A nanobody against a CdiI immunity protein domain

Our starting design is a nanobody of 116 residues that rests, mostly by its CDR2 loop, against a helical face of the target, a CdiI immunity protein domain-containing protein from Candidatus Jorgensenbacteria. Every structure and every effect on binding here is a computational prediction, not a measurement.

The target sequence: MESLIDFLKEMGLSPDMVDFYQDFFETIPWKNAETRQKTIGDFIMTLKQILEIKPKSELKELLEIKARGLESFVLGDLDNYKKAINDFLNFLKNHTA

The starting nanobody: QVQLQESGGGLVQPGGSLRLSCAASGDVFSITSVGWYRQSPGKQRELVATIYSNGAKLHVYSVKGRFTISRENAKNAWYLQMNSLKPEDTGVYYCHARTPSGGRSWGQGTQVTVSS

Co-folded model of the target and the binder:
Amino acid sequence: MESLIDFLKEMGLSPDMVDFYQDFFETIPWKNAETRQKTIGDFIMTLKQILEIKPKSELKELLEIKARGLESFVLGDLDNYKKAINDFLNFLKNHTA
Amino acid sequence: QVQLQESGGGLVQPGGSLRLSCAASGDVFSITSVGWYRQSPGKQRELVATIYSNGAKLHVYSVKGRFTISRENAKNAWYLQMNSLKPEDTGVYYCHARTPSGGRSWGQGTQVTVSS
Repeated sequence: MESLIDFLKEMGLSPDMVDFYQDFFETIPWKNAETRQKTIGDFIMTLKQILEIKPKSELKELLEIKARGLESFVLGDLDNYKKAINDFLNFLKNHTA
Repeated sequence: QVQLQESGGGLVQPGGSLRLSCAASGDVFSITSVGWYRQSPGKQRELVATIYSNGAKLHVYSVKGRFTISRENAKNAWYLQMNSLKPEDTGVYYCHARTPSGGRSWGQGTQVTVSS
């Protein structure tokens, strides 16, 4: 969690959006701490990979605009949130702000 | 330097509804998010729902579809509409505000009791 917060702050996200991503991952009913750590780590690594093909300012804007999209994707159980996270990351990779 | 006051709690039967209100005063323009937390007997305080300054919302899975957080900017007020209430929703509900400097403000809490 702390590495995600640090990464988003370095990206220049507004404080309310840093809070959103922290709360989003904290609300997930994780099976265990290891799964939580791996999922958050993979999320950060995927964002770093997207930065190889997309300007930092564009990814920042997408992260802030599409936060509402994560709310709408999160349904039901653990499998639903994994799909929502993956769909969200694919959107960030393939779209412009 | 944000003060919060909750209201709207009470005793309700299972399946009933309640609307909690949170009124803010003081440095209200610095608020980045407002959330509702609850504390059930013998448990730690837990997040229920949060609304962010850009309008984004989060609800925990156990209340999604039943509870809705909202805000009224003109009144510096936030609401938690609670429908289809269950006995496990019983607890003290707190309003919580965050600011950019990392400041956190809590209301005094309002009791919600759902009993058959």

We number straight along each chain, without an antibody scheme. The binder's Tyr52 lies across the target's Asp16, Met17, Asp19 and Phe20 and hydrogen bonds to Asp23. Nearby, the binder's Leu58 meets the target's Phe20, Asp23 and Phe24, while Arg98, from CDR3, forms salt bridges with Asp19 and Asp23. Each round edits the baseline, the best design so far.

We begin by swapping in valine for Tyr52 and phenylalanine for Leu58, and the nanobody ends up a far weaker predicted binder. It cannot be placed reliably on the target. Valine lacks tyrosine's reach and its hydroxyl for the target's Asp23, and phenylalanine may crowd Phe20 and Phe24, but we cannot separate the two effects.

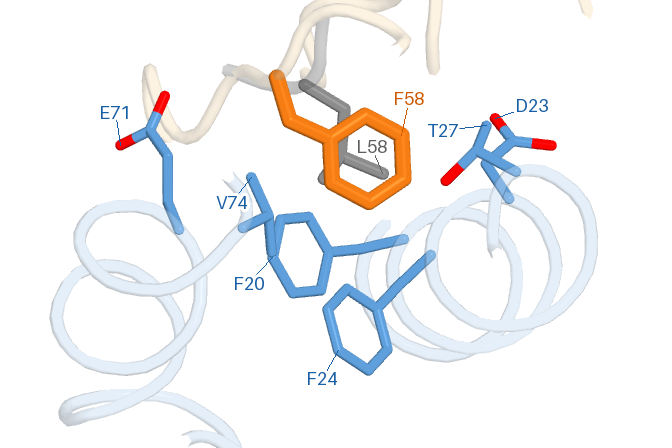
Phenylalanine in place of Leu58 near the target's Phe20, Asp23 and Phe24, with the old side chain gray, the new one orange and target residues blue. Here and below, any dashes link polar atoms that lie close in one sampled model; only those that persist from model to model count as bonds in the text.

Round two puts tyrosine in place of Lys57, in CDR2, and no real effect on affinity is expected. Both side chains lean against the target's Glu71, which suggests that lysine's positive charge adds little here. We keep the starting design.

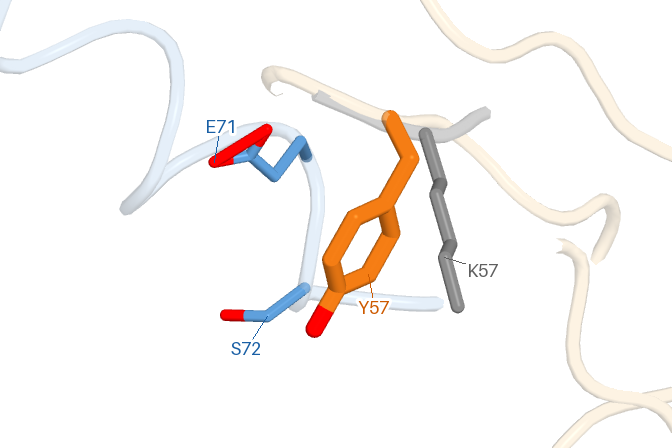
Tyrosine in place of Lys57, beside the target's Glu71 and Ser72.

Round three brings phenylalanine in place of Thr50, aspartate in place of Tyr52 and arginine in place of Asn54, and the predicted consequence for complex formation is a large loss. No dependable arrangement emerges. Thr50 only grazes the target, and Asn54 touches its Met17 and makes a backbone hydrogen bond with Arg68. Aspartate is a natural suspect, since it trades a broad ring for a negative charge facing an already acidic helix.

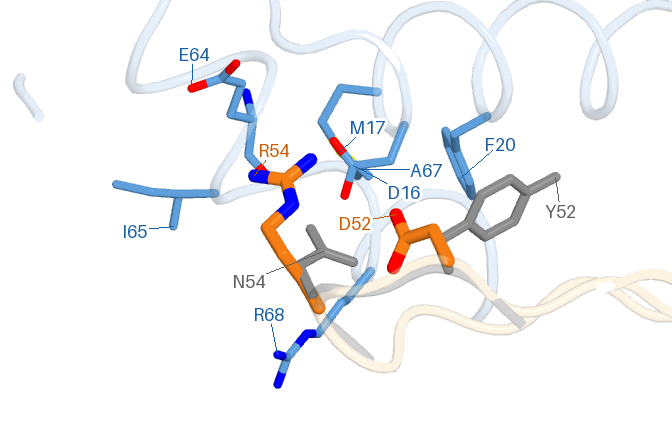
Aspartate in place of Tyr52 and arginine in place of Asn54, laid onto the earlier pose near the target's Asp16, Met17, Phe20 and Arg68.

With histidine in place of Thr32 and lysine in place of Tyr52, the predicted hold on the target loosens greatly. Thr32, in CDR1, normally rests against the target's Asp16, but this variant's position is uncertain. Lysine might seem to suit the aspartates, yet it cannot offer Phe20 an aromatic face. Histidine may share the blame.

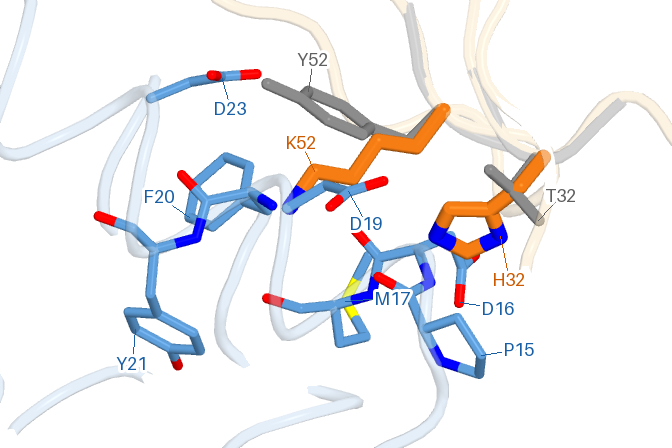
Lysine in place of Tyr52 and histidine in place of Thr32, laid onto the earlier pose by the target's Asp16, Asp19, Phe20 and Asp23.

From what the model says, arginine in place of both Ser33 and Asn54 likely diminishes binding a great deal. We get no trustworthy complex to inspect. Ser33 sits just at the edge of the target's Asp19, perhaps with little room to grow, and arginine at 54 would bring a positive charge near the target's own Arg68.

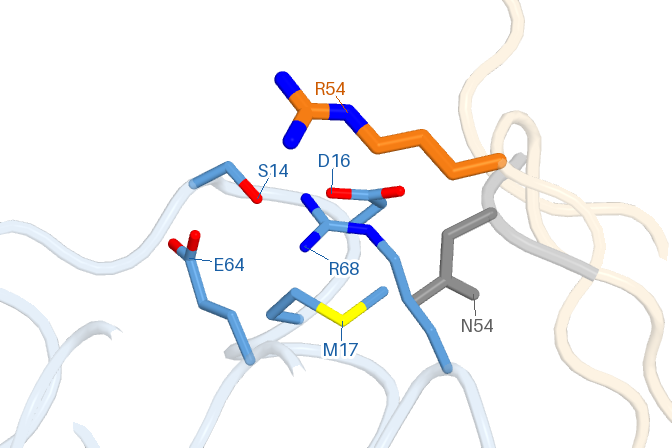
Arginine in place of Asn54, with the target's Met17, Glu64 and Arg68.

Following round six, with tyrosine in place of Ser53 and phenylalanine in place of both Asn54 and Pro100, the target is predicted to be bound worse than by the baseline. The docking is again unresolved. Pro100, in CDR3, hardly reaches the target, whereas Ser53 hydrogen bonds to its Asp16. Two rings in a turn built from small polar residues may be hard to accommodate.

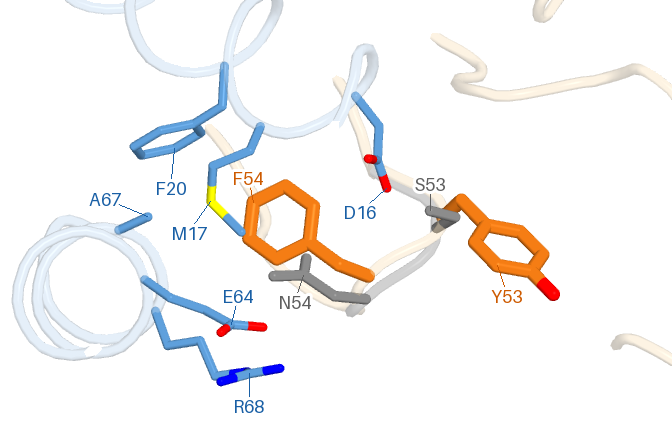
Phenylalanine in place of Asn54 and tyrosine in place of Ser53, near the target's Asp16, Met17 and Arg68.

Swap in methionine for Tyr52 and tryptophan for Ser53, and we end up with a much weaker predicted binder. It finds no convincing seat, and both hydroxyls that bonded to the target's Asp16 and Asp23 are gone. Every replacement of Tyr52 so far has gone badly, which points to its importance, although each came with other edits.

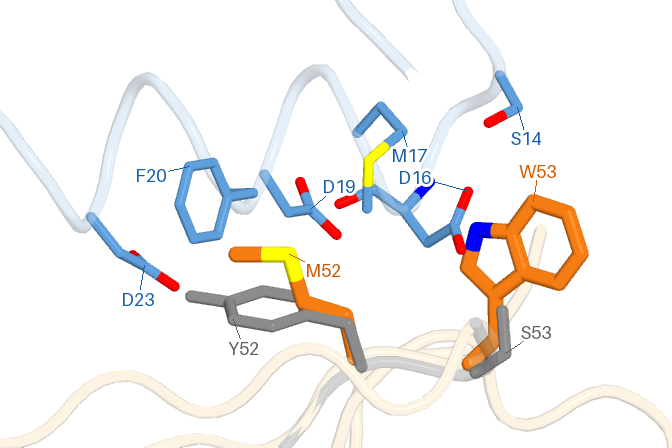
Methionine in place of Tyr52 and tryptophan in place of Ser53, laid onto the earlier pose along the target's Asp16, Met17, Phe20 and Asp23.

Round eight puts threonine in place of Lys57 and arginine in place of Pro100, and the expected effect on affinity is beneficial. Where lysine simply leaned on the target's Glu71, threonine hydrogen bonds to it, and the binder's Asn54 gains a hydrogen bond to the backbone of Glu64. Arg100 makes no lasting contact, though its charge could suit this acidic surface from a distance. We cannot divide the credit, and both edits enter the baseline.

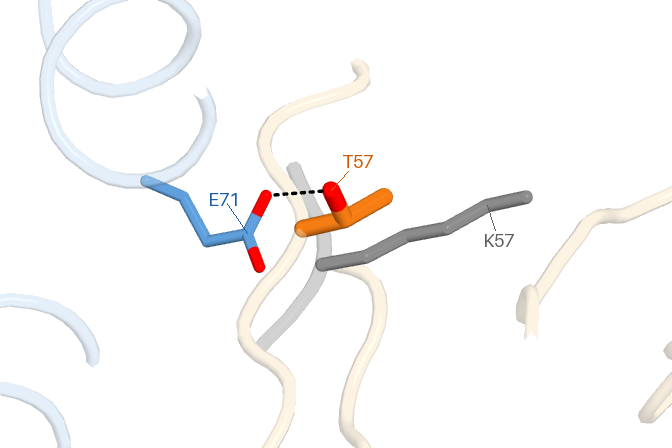
Threonine in place of Lys57, with the target's Glu71.

Next come isoleucine in place of Gly55 and asparagine in place of Arg98, and the computed consequence for the complex is a large loss. No reliable placement survives. Gly55 only brushes the target's Arg68, while Arg98 lies against Asp19 and pairs with Asp23. A short, neutral asparagine cannot make that salt bridge, which is one plausible cause.

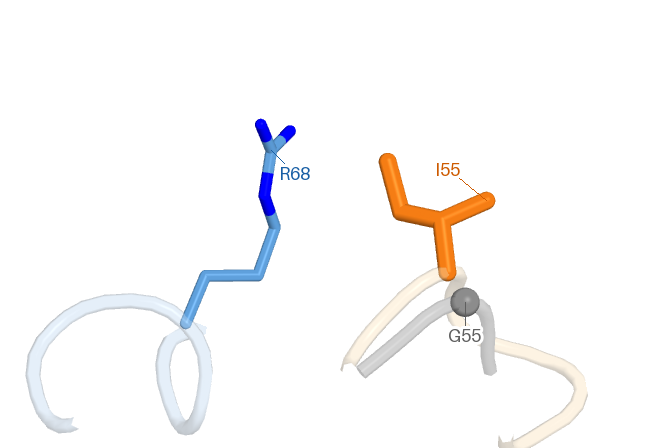
Isoleucine in place of Gly55, near the target's Arg68.

With isoleucine in place of Gly55 and proline in place of Thr57, the predicted hold loosens. Ile55 reaches the target's Met17 and Phe20, but the binder shifts. Proline has no hydroxyl and gives up the hydrogen bond to Glu71. The binder's Ala56 moves from Phe20 to Glu71, Leu58 leaves Phe24, and Asn54 loses its bond to Glu64. A new hydrogen bond from Ser33 to the target's Asp19 apparently does not compensate.

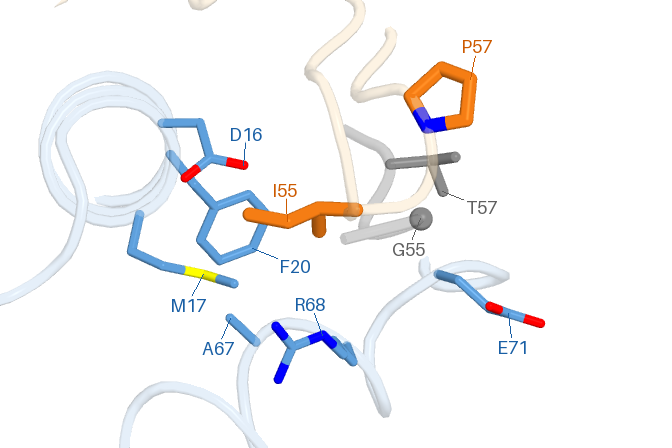
Isoleucine in place of Gly55 and proline in place of Thr57, among the target's Met17, Phe20, Arg68 and Glu71.

From what the model says, lysine in place of Thr50, with isoleucine in place of both Gly55 and Ala56, likely enhances binding. Thr50 had no steady contact, whereas Lys50 forms a salt bridge with the target's Asp23, as Arg98 lets go of it. Ile56 covers both Met17 and Phe20, a nonpolar patch where alanine reached only Phe20, and Ile55 makes a backbone hydrogen bond with Arg68. The binder's Thr32 also gains a hydrogen bond to Asp16, while Asn54 loses its bond to Glu64. We carry all three edits forward.

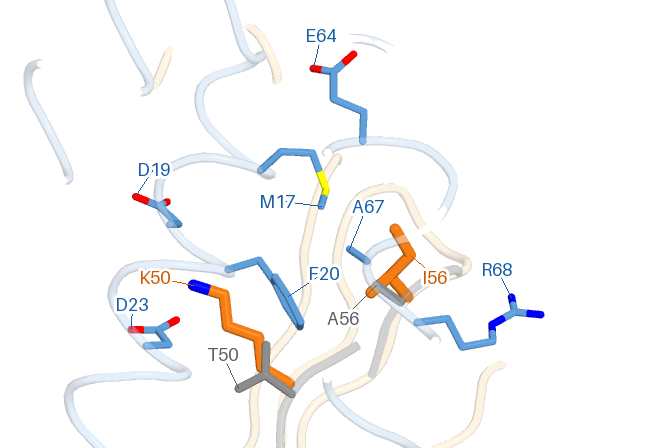
Isoleucine in place of Ala56 and lysine in place of Thr50, facing the target's Met17, Phe20 and Asp23.

Following round twelve, with proline alone in place of Thr57, the target is predicted to be bound far better than by the baseline. By now threonine only skims the target's Phe20 and Glu71, so there is little to give up. Proline settles against Arg68, as does the binder's Ile56, while Leu58 reaches Glu71 and Ser33 hydrogen bonds to Asp16.

Notice that round ten also had Ile55 and Pro57, but lacked Lys50 and Ile56. We can infer that proline's rigid ring helps when its neighbors seat the loop suitably. Pro57 joins the baseline.

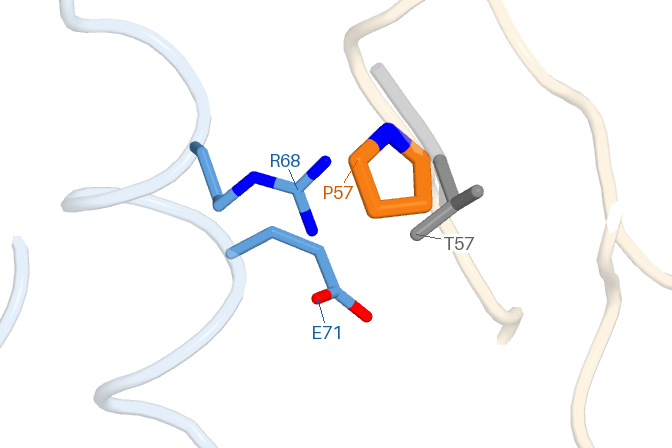
Proline in place of Thr57, beside the target's Arg68 and Glu71.

Swap in asparagine for Leu58, and the nanobody ends up a far weaker predicted binder. Leucine touches the target's Phe20, Asp23, Phe24 and Glu71, whereas this variant has no well-defined position. Asparagine is similar in size but polar, so the two aromatic rings probably need a nonpolar partner.

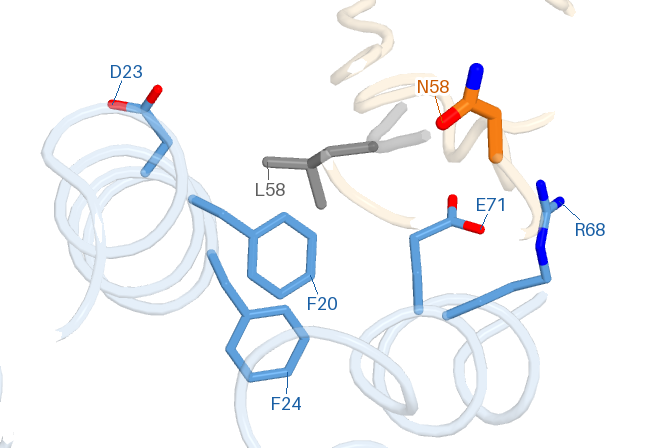
Asparagine in place of Leu58, laid onto the earlier pose by the target's Phe20, Asp23, Phe24 and Glu71.

Round fourteen puts aspartate in place of Ser33, leucine in place of Lys50 and valine in place of Ile56, and the expected effect on affinity is severely detrimental. The model cannot settle on a complex. Aspartate may repel the target's Asp16, leucine removes a positive charge, though Lys50 now only grazes Asp19, and valine offers less surface to Met17 and Phe20. Any of these could contribute.

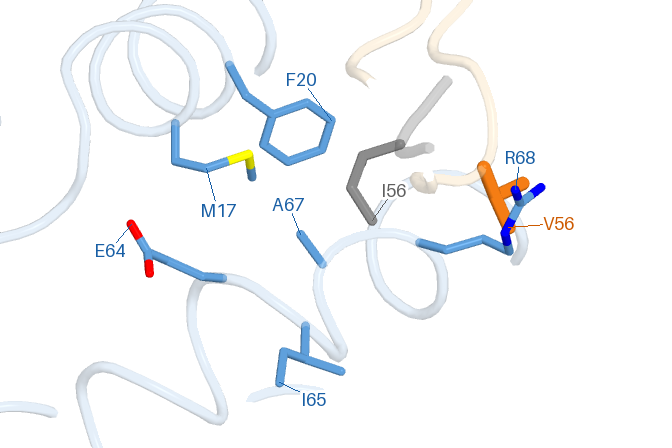
Valine in place of Ile56, laid onto the earlier pose near the target's Met17, Phe20, Ala67 and Arg68.

Now take alanine alone in place of Ile56, and the predicted consequence for complex formation is a large loss. Isoleucine spans the target's Met17, Phe20, Ala67 and Arg68, and without it the placement becomes unreliable. The starting design managed with alanine, but the remodelled loop seems to depend on a larger side chain filling this space between helices.

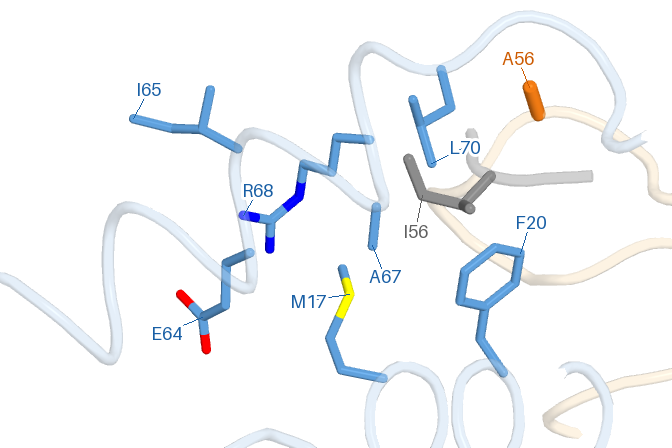
Alanine in place of Ile56, with the target's Met17, Phe20, Ala67 and Arg68.

With histidine in place of Ser33, the predicted hold loosens sharply. Histidine keeps the hydrogen bond to the target's Asp16, and the binder even gains bonds from Ser53 to Asp16 and a salt bridge from Lys50 to Asp23. Meanwhile Thr32 loses its bond to Asp16, Leu47 leaves Asp23, and Leu58 leaves Glu71. The larger ring may disturb the fit, but these contacts do not explain so large a drop.

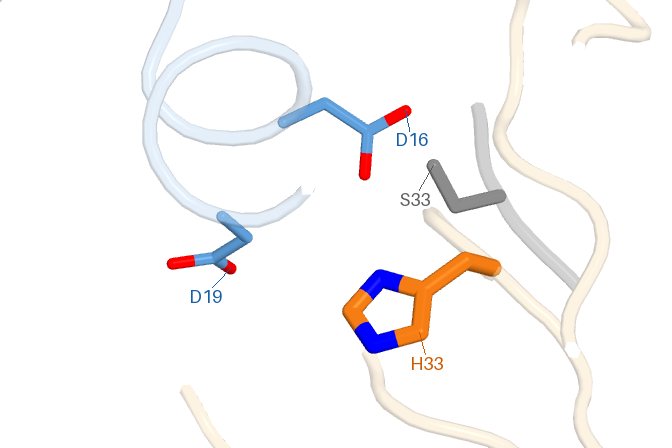
Histidine in place of Ser33, near the target's Asp16 and Asp19.

From what the model says, tryptophan in place of Pro57 with arginine in place of Leu58 likely diminishes binding greatly. There is no credible docking to examine. Tryptophan removes the compact ring that rested on the target's Arg68, and arginine brings a charge to Phe20 and Phe24, presumably a poor match even with acidic residues nearby.

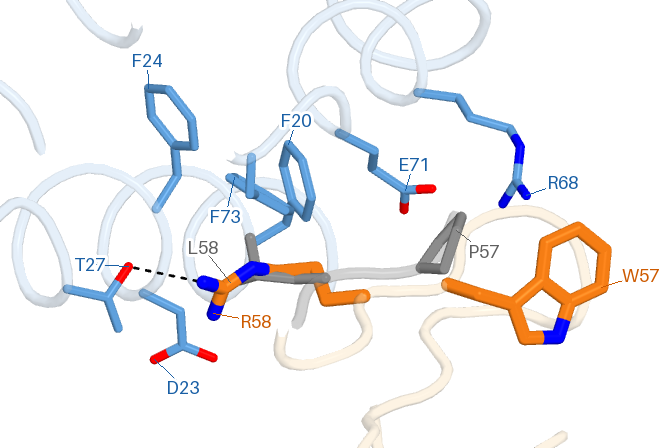
Arginine in place of Leu58 and tryptophan in place of Pro57, near the target's Phe20, Phe24, Arg68 and Glu71.

Following serine in place of Thr32, the target is predicted to be bound about as well as by the baseline. Both residues hydrogen bond to the target's Asp16, so threonine's methyl group seems dispensable. The baseline keeps threonine.

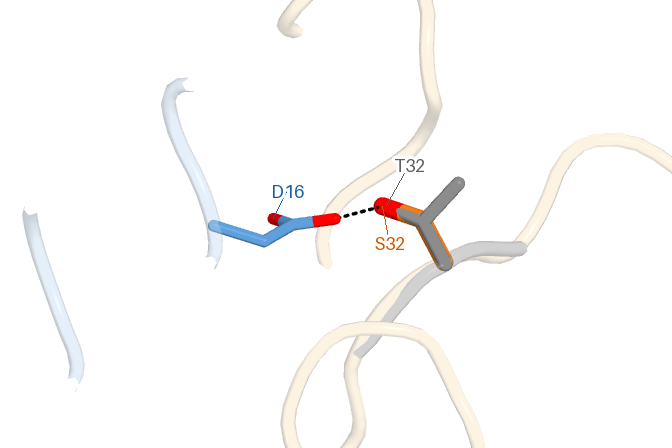
Serine in place of Thr32, with the target's Asp16.

The best design overall is the one from round twelve, carrying Lys50, Ile55, Ile56, Pro57 and Arg100. It is predicted to bind far better than the start, with a confidently modelled interface.

Its sequence: QVQLQESGGGLVQPGGSLRLSCAASGDVFSITSVGWYRQSPGKQRELVAKIYSNIIPLHVYSVKGRFTISRENAKNAWYLQMNSLKPEDTGVYYCHARTRSGGRSWGQGTQVTVSS

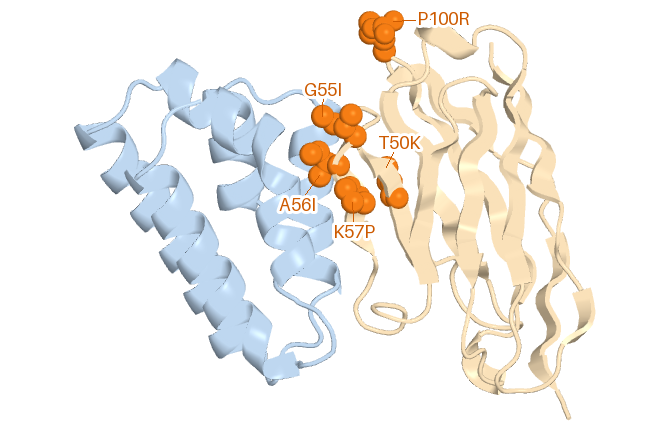
The whole final complex, with the target pale blue, the binder pale orange and side chains that differ from the start as orange spheres.

So what does this target want? The predictions favor a nonpolar center on the binder: isoleucine at 56 over the target's Met17 and Phe20, leucine at 58 against Phe20 and Phe24, and, alongside these, proline at 57 against Arg68. They also favor keeping Tyr52, with its ring on Phe20 and its hydroxyl at Asp23, although it was never changed alone.

Around that center, the predictions favor small hydroxyl side chains at binder positions 32 and 33 for the target's Asp16, and keeping Arg98, which finally pairs with Asp16 and Asp19. Lys50, Ile55 and Arg100 arrived in groups, so their own worth is uncertain. What to avoid, by these predictions, is shrinking position 56, making 58 polar or enlarging 33, and probably putting bulky residues at 53 and 54 or new negative charges opposite the target's acidic helix.